Changing a minibinder against an archease domain, side chain by side chain

An exposed phenylalanine on a target helix is the most distinctive residue of this site, with side chains from the binder's first and third helices gathered around it. The target is an archease domain-containing protein from Chloroflexota, possibly just one domain of it, and the binder is a 79-residue minibinder. Nothing here is measured experimentally; both the structures and the binding effects are computational predictions.

Target sequence: MVRPPAFEELDHTADLALLIRGATLPELFVNAARAMFAQMTDQEPGQPAVKRRVRVTGIDVESLLVAWLNELLFLSETKREVYSGFQIHSLSARELRATVKGGPSAELDLLIKSATFHNLTVEAGPEGFQATVVLDV

Starting binder: QNPGFSAKKEARKINKLFSEFMKKGPSPEEIIEAFGELREILKEFEENKDQLSEEEQEFLESELAKLFGDLAEFLERFQ

Modelled complex:
């Protein structure tokens, strides 16, 4: 390795970091999903045409958050949908059950491959919970 | 080895593999390679699962099954 080129395109390695807050853990999870889809599209949420049930598991709150976001990304990709309504029915240390609502996706502004574990910590404080989620785009 | 195996490390390997095939437009060859990587993760899990609690085993079994199903769904797009 002699010397690097003057610049490189790192589109395949780009990351997006989102600071998510919520007064409760369910609110943190809803706000994370809402923020993620807001990055993907400016599509106005009309009348929801689609409802989907989602169940994910985790071993701690961070893994549960990652599983939540990645399940939504997988559904979005395979069903060609975007979601704007999120209702968590139950959330424990190891399981989340929710219903998500949305509609067919148009052309997306940003393609997100996954939510990652990079420096992910869900922190509790006087005003509730927060986490910085790094998304692989 | 002991330092190379834990429920969190396995979850990170699964997450990285998921991210790789969620890239735009994976080829059938890339999906087949991902199945090969999944097989290696499964082998490591099977060889070391006695080190995990029942809850950790159930979690990883669920994650591995989901990843297998996700890869299979992507491969079906080429049939």
């Amino acid at each position: 390795m002699v010397r690097p080129p003057a610049f490189e395109e790192l589109d395949h390695t780009a990351d997006l970091a989102l600071l998510i807050r919520g007064a409760t853990l369910p609110e943190l999870f809803v706000n994370a999903a809402r923020a993620m889809f807001a990055q993907m599209t400016d599509q106005e949420p009309g009348q929801p045409a689609v409802k989907r049930r989602v169940r994910v598991t985790g071993i701690d709150v961070e893994s549960l958050l990652v599983a939540w976001l990645n399940e939504l990304l997988f559904l979005s990709e395979t069903k060609r949908e975007v979601y704007s309504g999120f209702q968590i029915h139950s959330l424990s240390a190891r399981e989340l059950r929710a219903t998500v609502k949305g509609g067919p996706s148009a052309e997306l502004d940003l393609l997100i491959k996954s939510a990652t574990f990079h420096n992910l910590t869900v922190e509790a404080g006087p005003e509730g919970f927060q986490a910085t989620v790094v998304l692989d785009v | 080895q002991n330092p190379g195996f834990s429920a969190k490390k396995e979850a990170r390997k699964i997450n990285k593999l998921f991210s790789e095939f969620m890239k735009k437009g994976p080829s059938p060859e890339e999906i087949i390679e991902a199945f090969g990587e999944l097989r290696e993760i499964l082998k490591e899990f099977e060889e070391n699962k006695d080190q995990l609690s029942e809850e950790e085993q159930e979690f990883l079994e669920s994650e591995l099954a989901k990843l297998f199903g996700d890869l299979a769904e992507f491969l079906e797009r080429f049939q």

Each candidate is made from, and compared with, the best design so far, called the parent sequence. All changes are in the binder.

The first candidate is Asn15Glu, in helix 1. Asn15 hydrogen bonds to the backbone of target Ala115 and rests against target Phe117. Predicted binding is reduced. The glutamate instead bonds to target Ser114 and touches Thr116, while binder Lys66 gains packing against target Glu71. These contacts apparently do not repay the lost backbone bond.

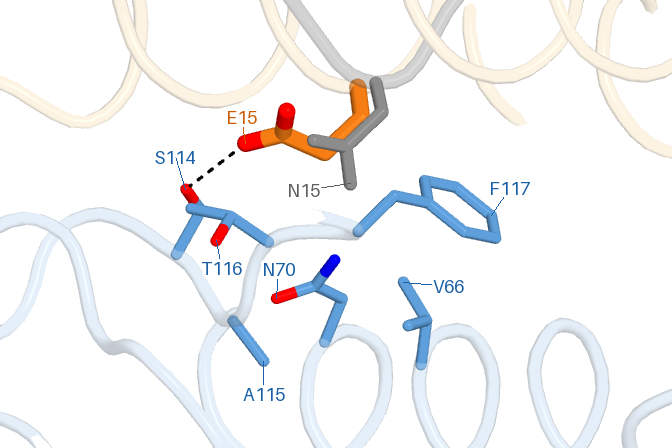
Asn15Glu near target Ser114, Ala115, Thr116 and Phe117, with the old side chain gray, the new one orange and target residues blue. These views use one predicted model apiece and draw its polar contacts as dashes; a bond that most other predictions lack is treated as absent in the text.

Next comes Phe18Met, in helix 1, where the ring lies against target Asn70, Phe74 and Ser114. The modelled interaction gets much weaker. The binder can no longer be placed reliably, so there are no new contacts to read, but a flexible methionine is probably a poor substitute for a broad, flat ring.

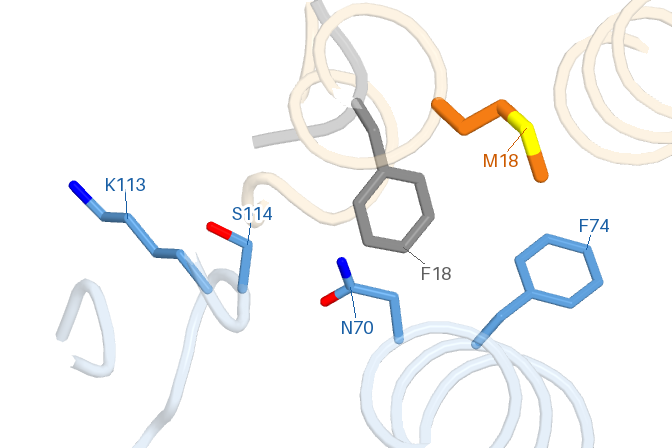
Phe18Met beside target Asn70, Phe74, Lys113 and Ser114.

Ala11Met and Arg77Ser arrive together. Ala11, in helix 1, touches target Phe117, and Arg77, in helix 3, forms a salt bridge with target Glu77. The pair is computed to be strongly unfavorable, and no dependable complex emerges. Serine cannot make that salt bridge, but either change could be responsible.

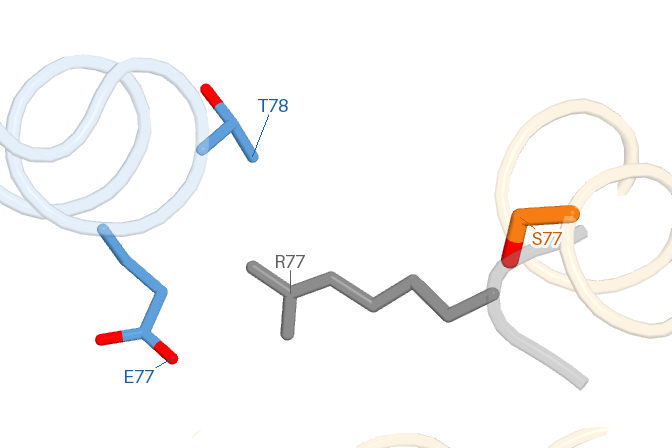
Arg77Ser with target Glu77 and Thr78.

Lys23Phe alters a loop residue that only grazes target Lys113. It is predicted to diminish binding sharply. The binding mode becomes uncertain, and so faint an original contact does not explain the loss.

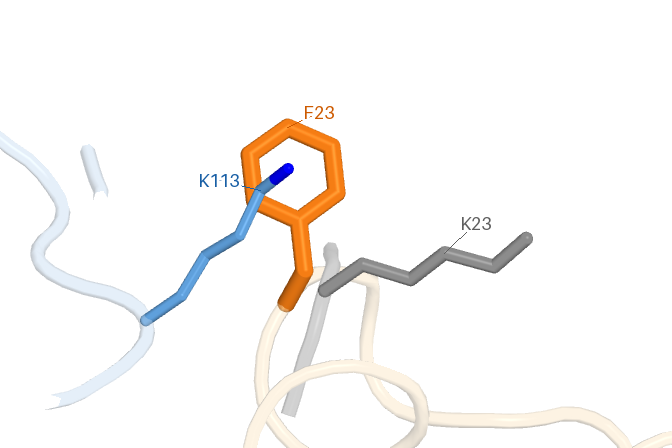
Lys23Phe next to target Lys113.

Met22Tyr replaces a helix 1 side chain nestled among target Leu73, Phe74, Glu77 and Lys113. Predicted binding is greatly reduced, leaving no trustworthy placement. Methionine can bend to fit between these residues, whereas a rigid, wider tyrosine may not.

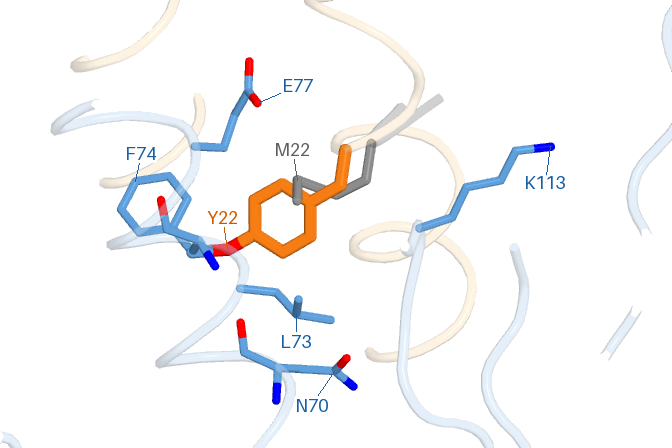
Met22Tyr among target Asn70, Leu73, Phe74, Glu77 and Lys113.

Ala11Leu returns to the helix 1 alanine that touches target Phe117. This change is predicted to boost binding. Leucine meets the same ring and probably covers more of it than a methyl group can. The earlier methionine came with a second change, so the two cannot be compared directly. Leu11 enters the parent sequence.

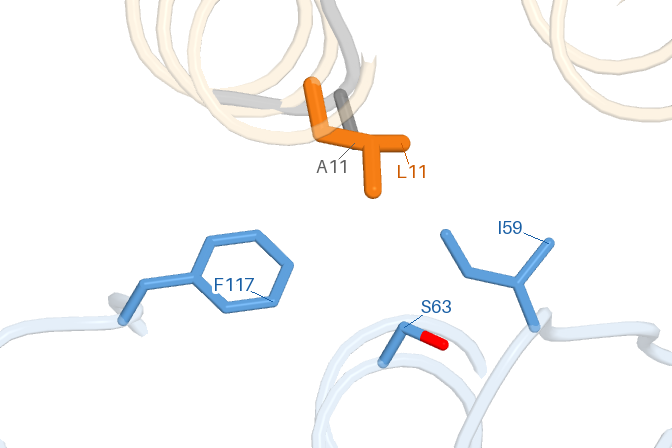
Ala11Leu with target Ile59, Ser63 and Phe117.

Asn15Ser shortens the residue that bonds to the target's Ala115 backbone and leans on Phe117. The result is computed to be strongly unfavorable. No reliable arrangement of the chains is found; serine is plausibly too short to reach that backbone.

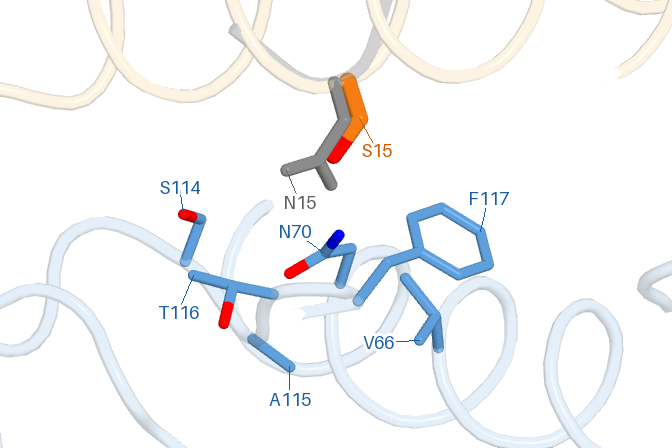
Asn15Ser facing target Ser114, Ala115, Thr116 and Phe117.

The next candidate combines Glu55Trp and Phe74Tyr in helix 3. Glu55 lies against target Arg94 in a salt bridge, while the binder's Phe74 contacts the target's Phe74, Glu77 and Thr78. The modelled interaction gets far weaker, and the docking becomes doubtful. Losing the charge pair or crowding in a hydroxyl could each cost something, but their effects cannot be separated.

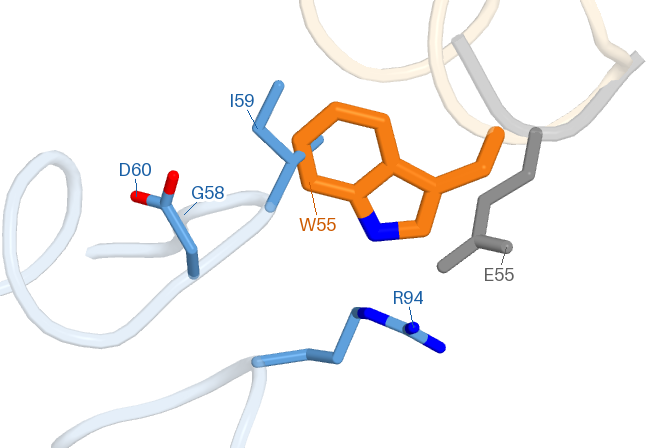
Glu55Trp laid onto the earlier design's pose, with target Gly58, Ile59, Asp60 and Arg94.

Lys23Val revisits the loop lysine, which in this parent sequence brushes target Leu111 and Lys113. Predicted binding is much reduced, without a well-defined complex. The contacts again offer little explanation. Since both hydrophobic replacements fare badly, the loop may need a polar, flexible residue here.

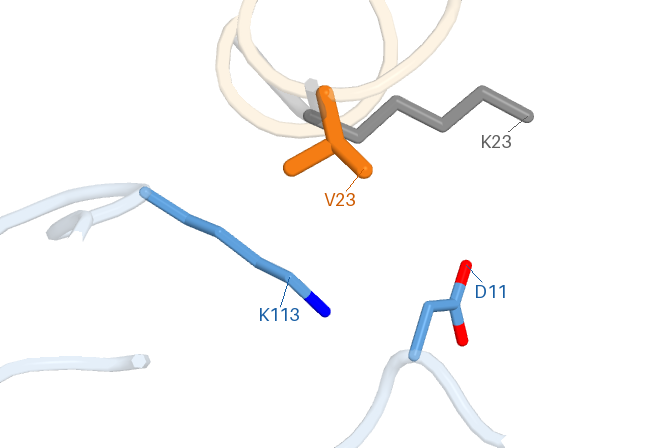
Lys23Val with target Asp11 and Lys113.

Glu54Lys and Asp70Tyr are paired in helix 3. Glu54 has no consistent target contact, and Asp70 sits against target Phe74. Together they are computed to be favorable. Tyr70 keeps the Phe74 contact and adds a hydrogen bond to target Glu71, while Lys54 finds no regular partner. Elsewhere, binder Phe59 picks up contact with target Thr57, binder Lys24 leaves target Leu111, and binder Lys66 loses its salt bridge to target Glu71.

A ring with a hydroxyl plausibly suits this aromatic and acidic patch better than a carboxylate does. Still, neither change is tested alone, and Lys54 could contribute through overall charge. Both are carried forward.

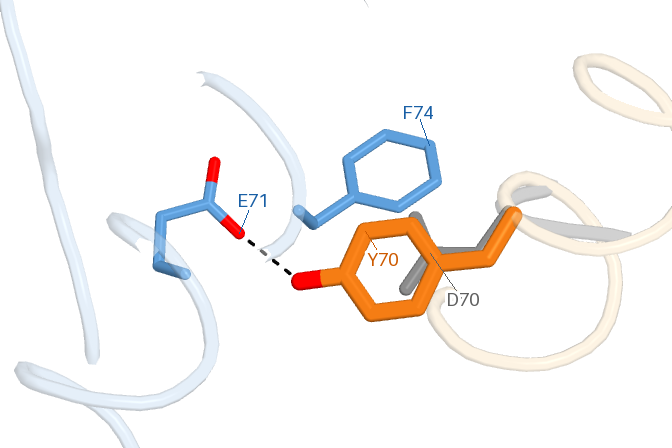
Asp70Tyr beside target Glu71 and Phe74.

Leu64Ile changes a helix 3 residue with no persistent contact to the target. Predicted binding is improved. Isoleucine makes no such contact either, so the interface does not explain the gain, though altered packing within the binder might. Ile64 joins the parent sequence.

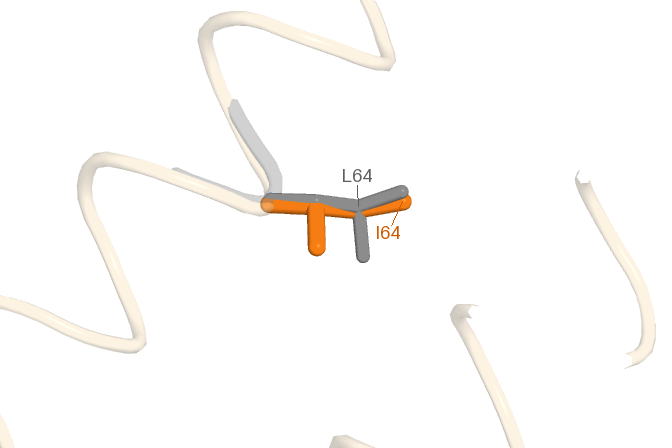
Leu64Ile, with no target residue close enough to be drawn.

Asn15Ser is now tried on this updated parent sequence, where Asn15 still bonds to the target's Ala115 backbone and touches Phe117. The modelled interaction gets weaker. This time the complex can be read: serine retains the Phe117 contact but lacks the hydrogen bond, supporting the idea that the bond is what asparagine contributes.

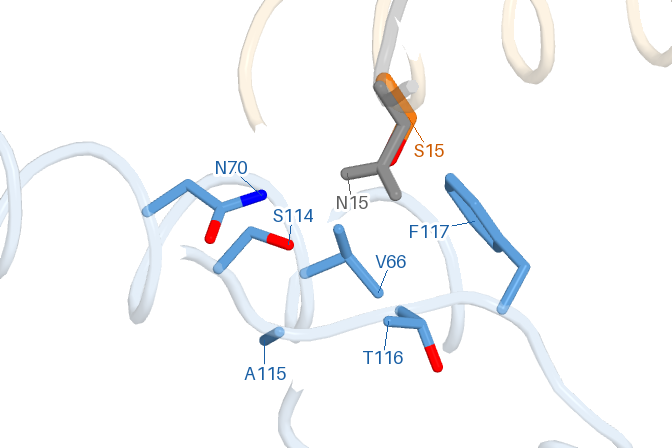
Asn15Ser near target Val66, Asn70, Ala115 and Phe117.

Arg12Lys keeps the positive charge of a helix 1 residue lying against target Phe117. Predicted binding is essentially unchanged. Lysine only skims the ring, which suggests that close contact from this position matters little. The parent sequence keeps Arg12.

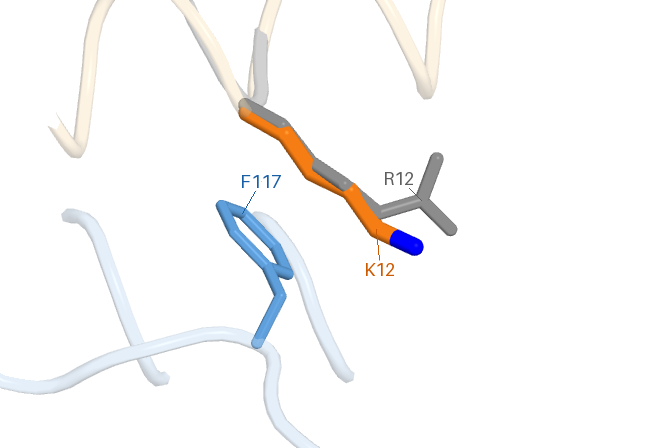
Arg12Lys next to target Phe117.

Gly4Asp and Phe59Val come together. Gly4 is in a loop without lasting target contact, and Phe59, in helix 3, covers target Thr57, Gly58 and Ile59. The pair is computed to be about neutral. Valine reaches the same residues and Asp4 engages nothing consistently, so a smaller side chain may suffice on this patch. Neither change is kept.

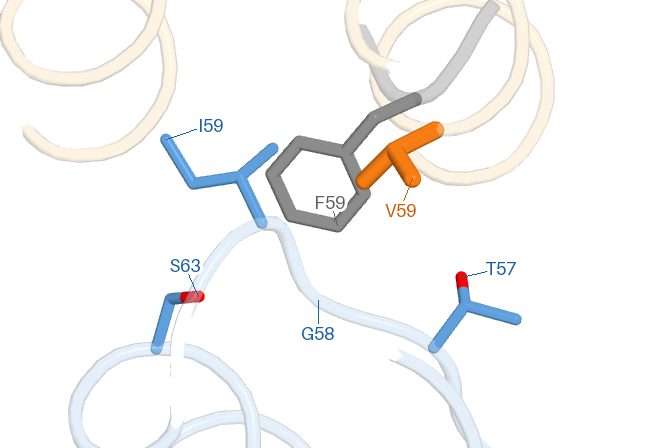
Phe59Val with target Thr57, Gly58, Ile59 and Ser63.

Phe59Val alone removes the same ring from target Thr57, Gly58 and Ile59. The modelled interaction stays about as strong. Valine holds on to Gly58 and Ile59 but drops Thr57, so neither the ring nor that contact seems essential. Phe59 remains.

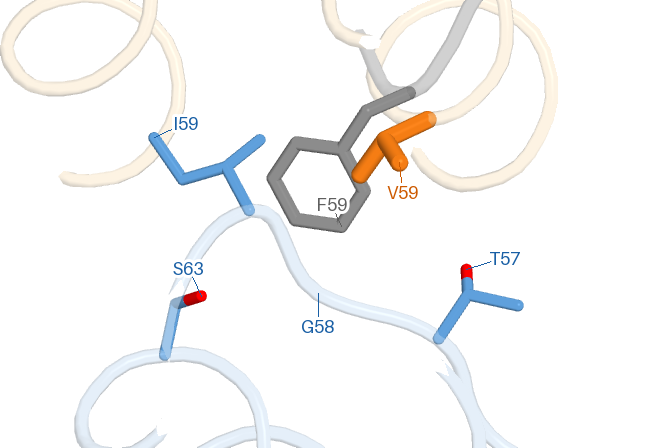
Phe59Val as a single change, near target Thr57, Gly58 and Ile59.

Asn15Met puts a nonpolar side chain in place of the amide that meets the target's Ala115 backbone and Phe117. It is predicted to diminish binding greatly, and the binder's position is left unresolved. Methionine cannot donate a side-chain hydrogen bond, which fits the glutamate and serine results: this spot appears to need both the length and the chemistry of asparagine.

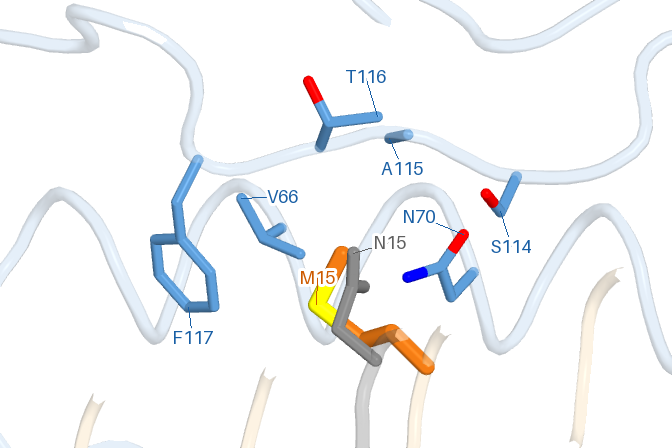
Asn15Met facing target Ser114, Ala115, Thr116 and Phe117.

The best design overall carries Ala11Leu, Glu54Lys, Leu64Ile and Asp70Tyr. Its predicted binding is greatly improved over the start, and its interface is modelled with confidence.

Final binder: QNPGFSAKKELRKINKLFSEFMKKGPSPEEIIEAFGELREILKEFEENKDQLSKEEQEFLESEIAKLFGYLAEFLERFQ

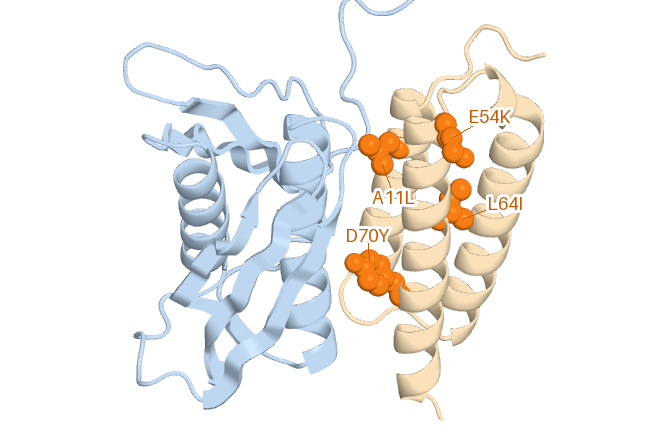
The whole final complex, with the target pale blue, the binder pale orange and side chains that differ from the start as orange spheres.

Against this target, the predictions favor a binder that surrounds target Phe74 with well-fitted hydrophobic side chains. Helix 1 supplies an aromatic ring at position 18 and a flexible methionine at 22. Helix 3 adds the binder's own Phe74 and Tyr70, which also bonds to target Glu71, although its benefit is seen only alongside Lys54. Near target Phe117, the predictions favor leucine over alanine at binder position 11 and, most consistently, asparagine at 15 to bond with the target's Ala115 backbone.

The final model also retains hydrogen bonds from binder Ser19 to target Ser114 and Asp136, and salt bridges from binder Lys8, Glu55 and Arg77 to target Asp60, Arg94 and Glu77, respectively, though none is tested in isolation. In the binder, position 12 tolerates lysine, 59 tolerates valine, and isoleucine is preferred at 64 despite lying outside the interface. The predictions argue against glutamate, serine or methionine at 15, methionine at 18, tyrosine at 22, hydrophobic replacements for Lys23, and the pairs Ala11Met with Arg77Ser and Glu55Trp with Phe74Tyr.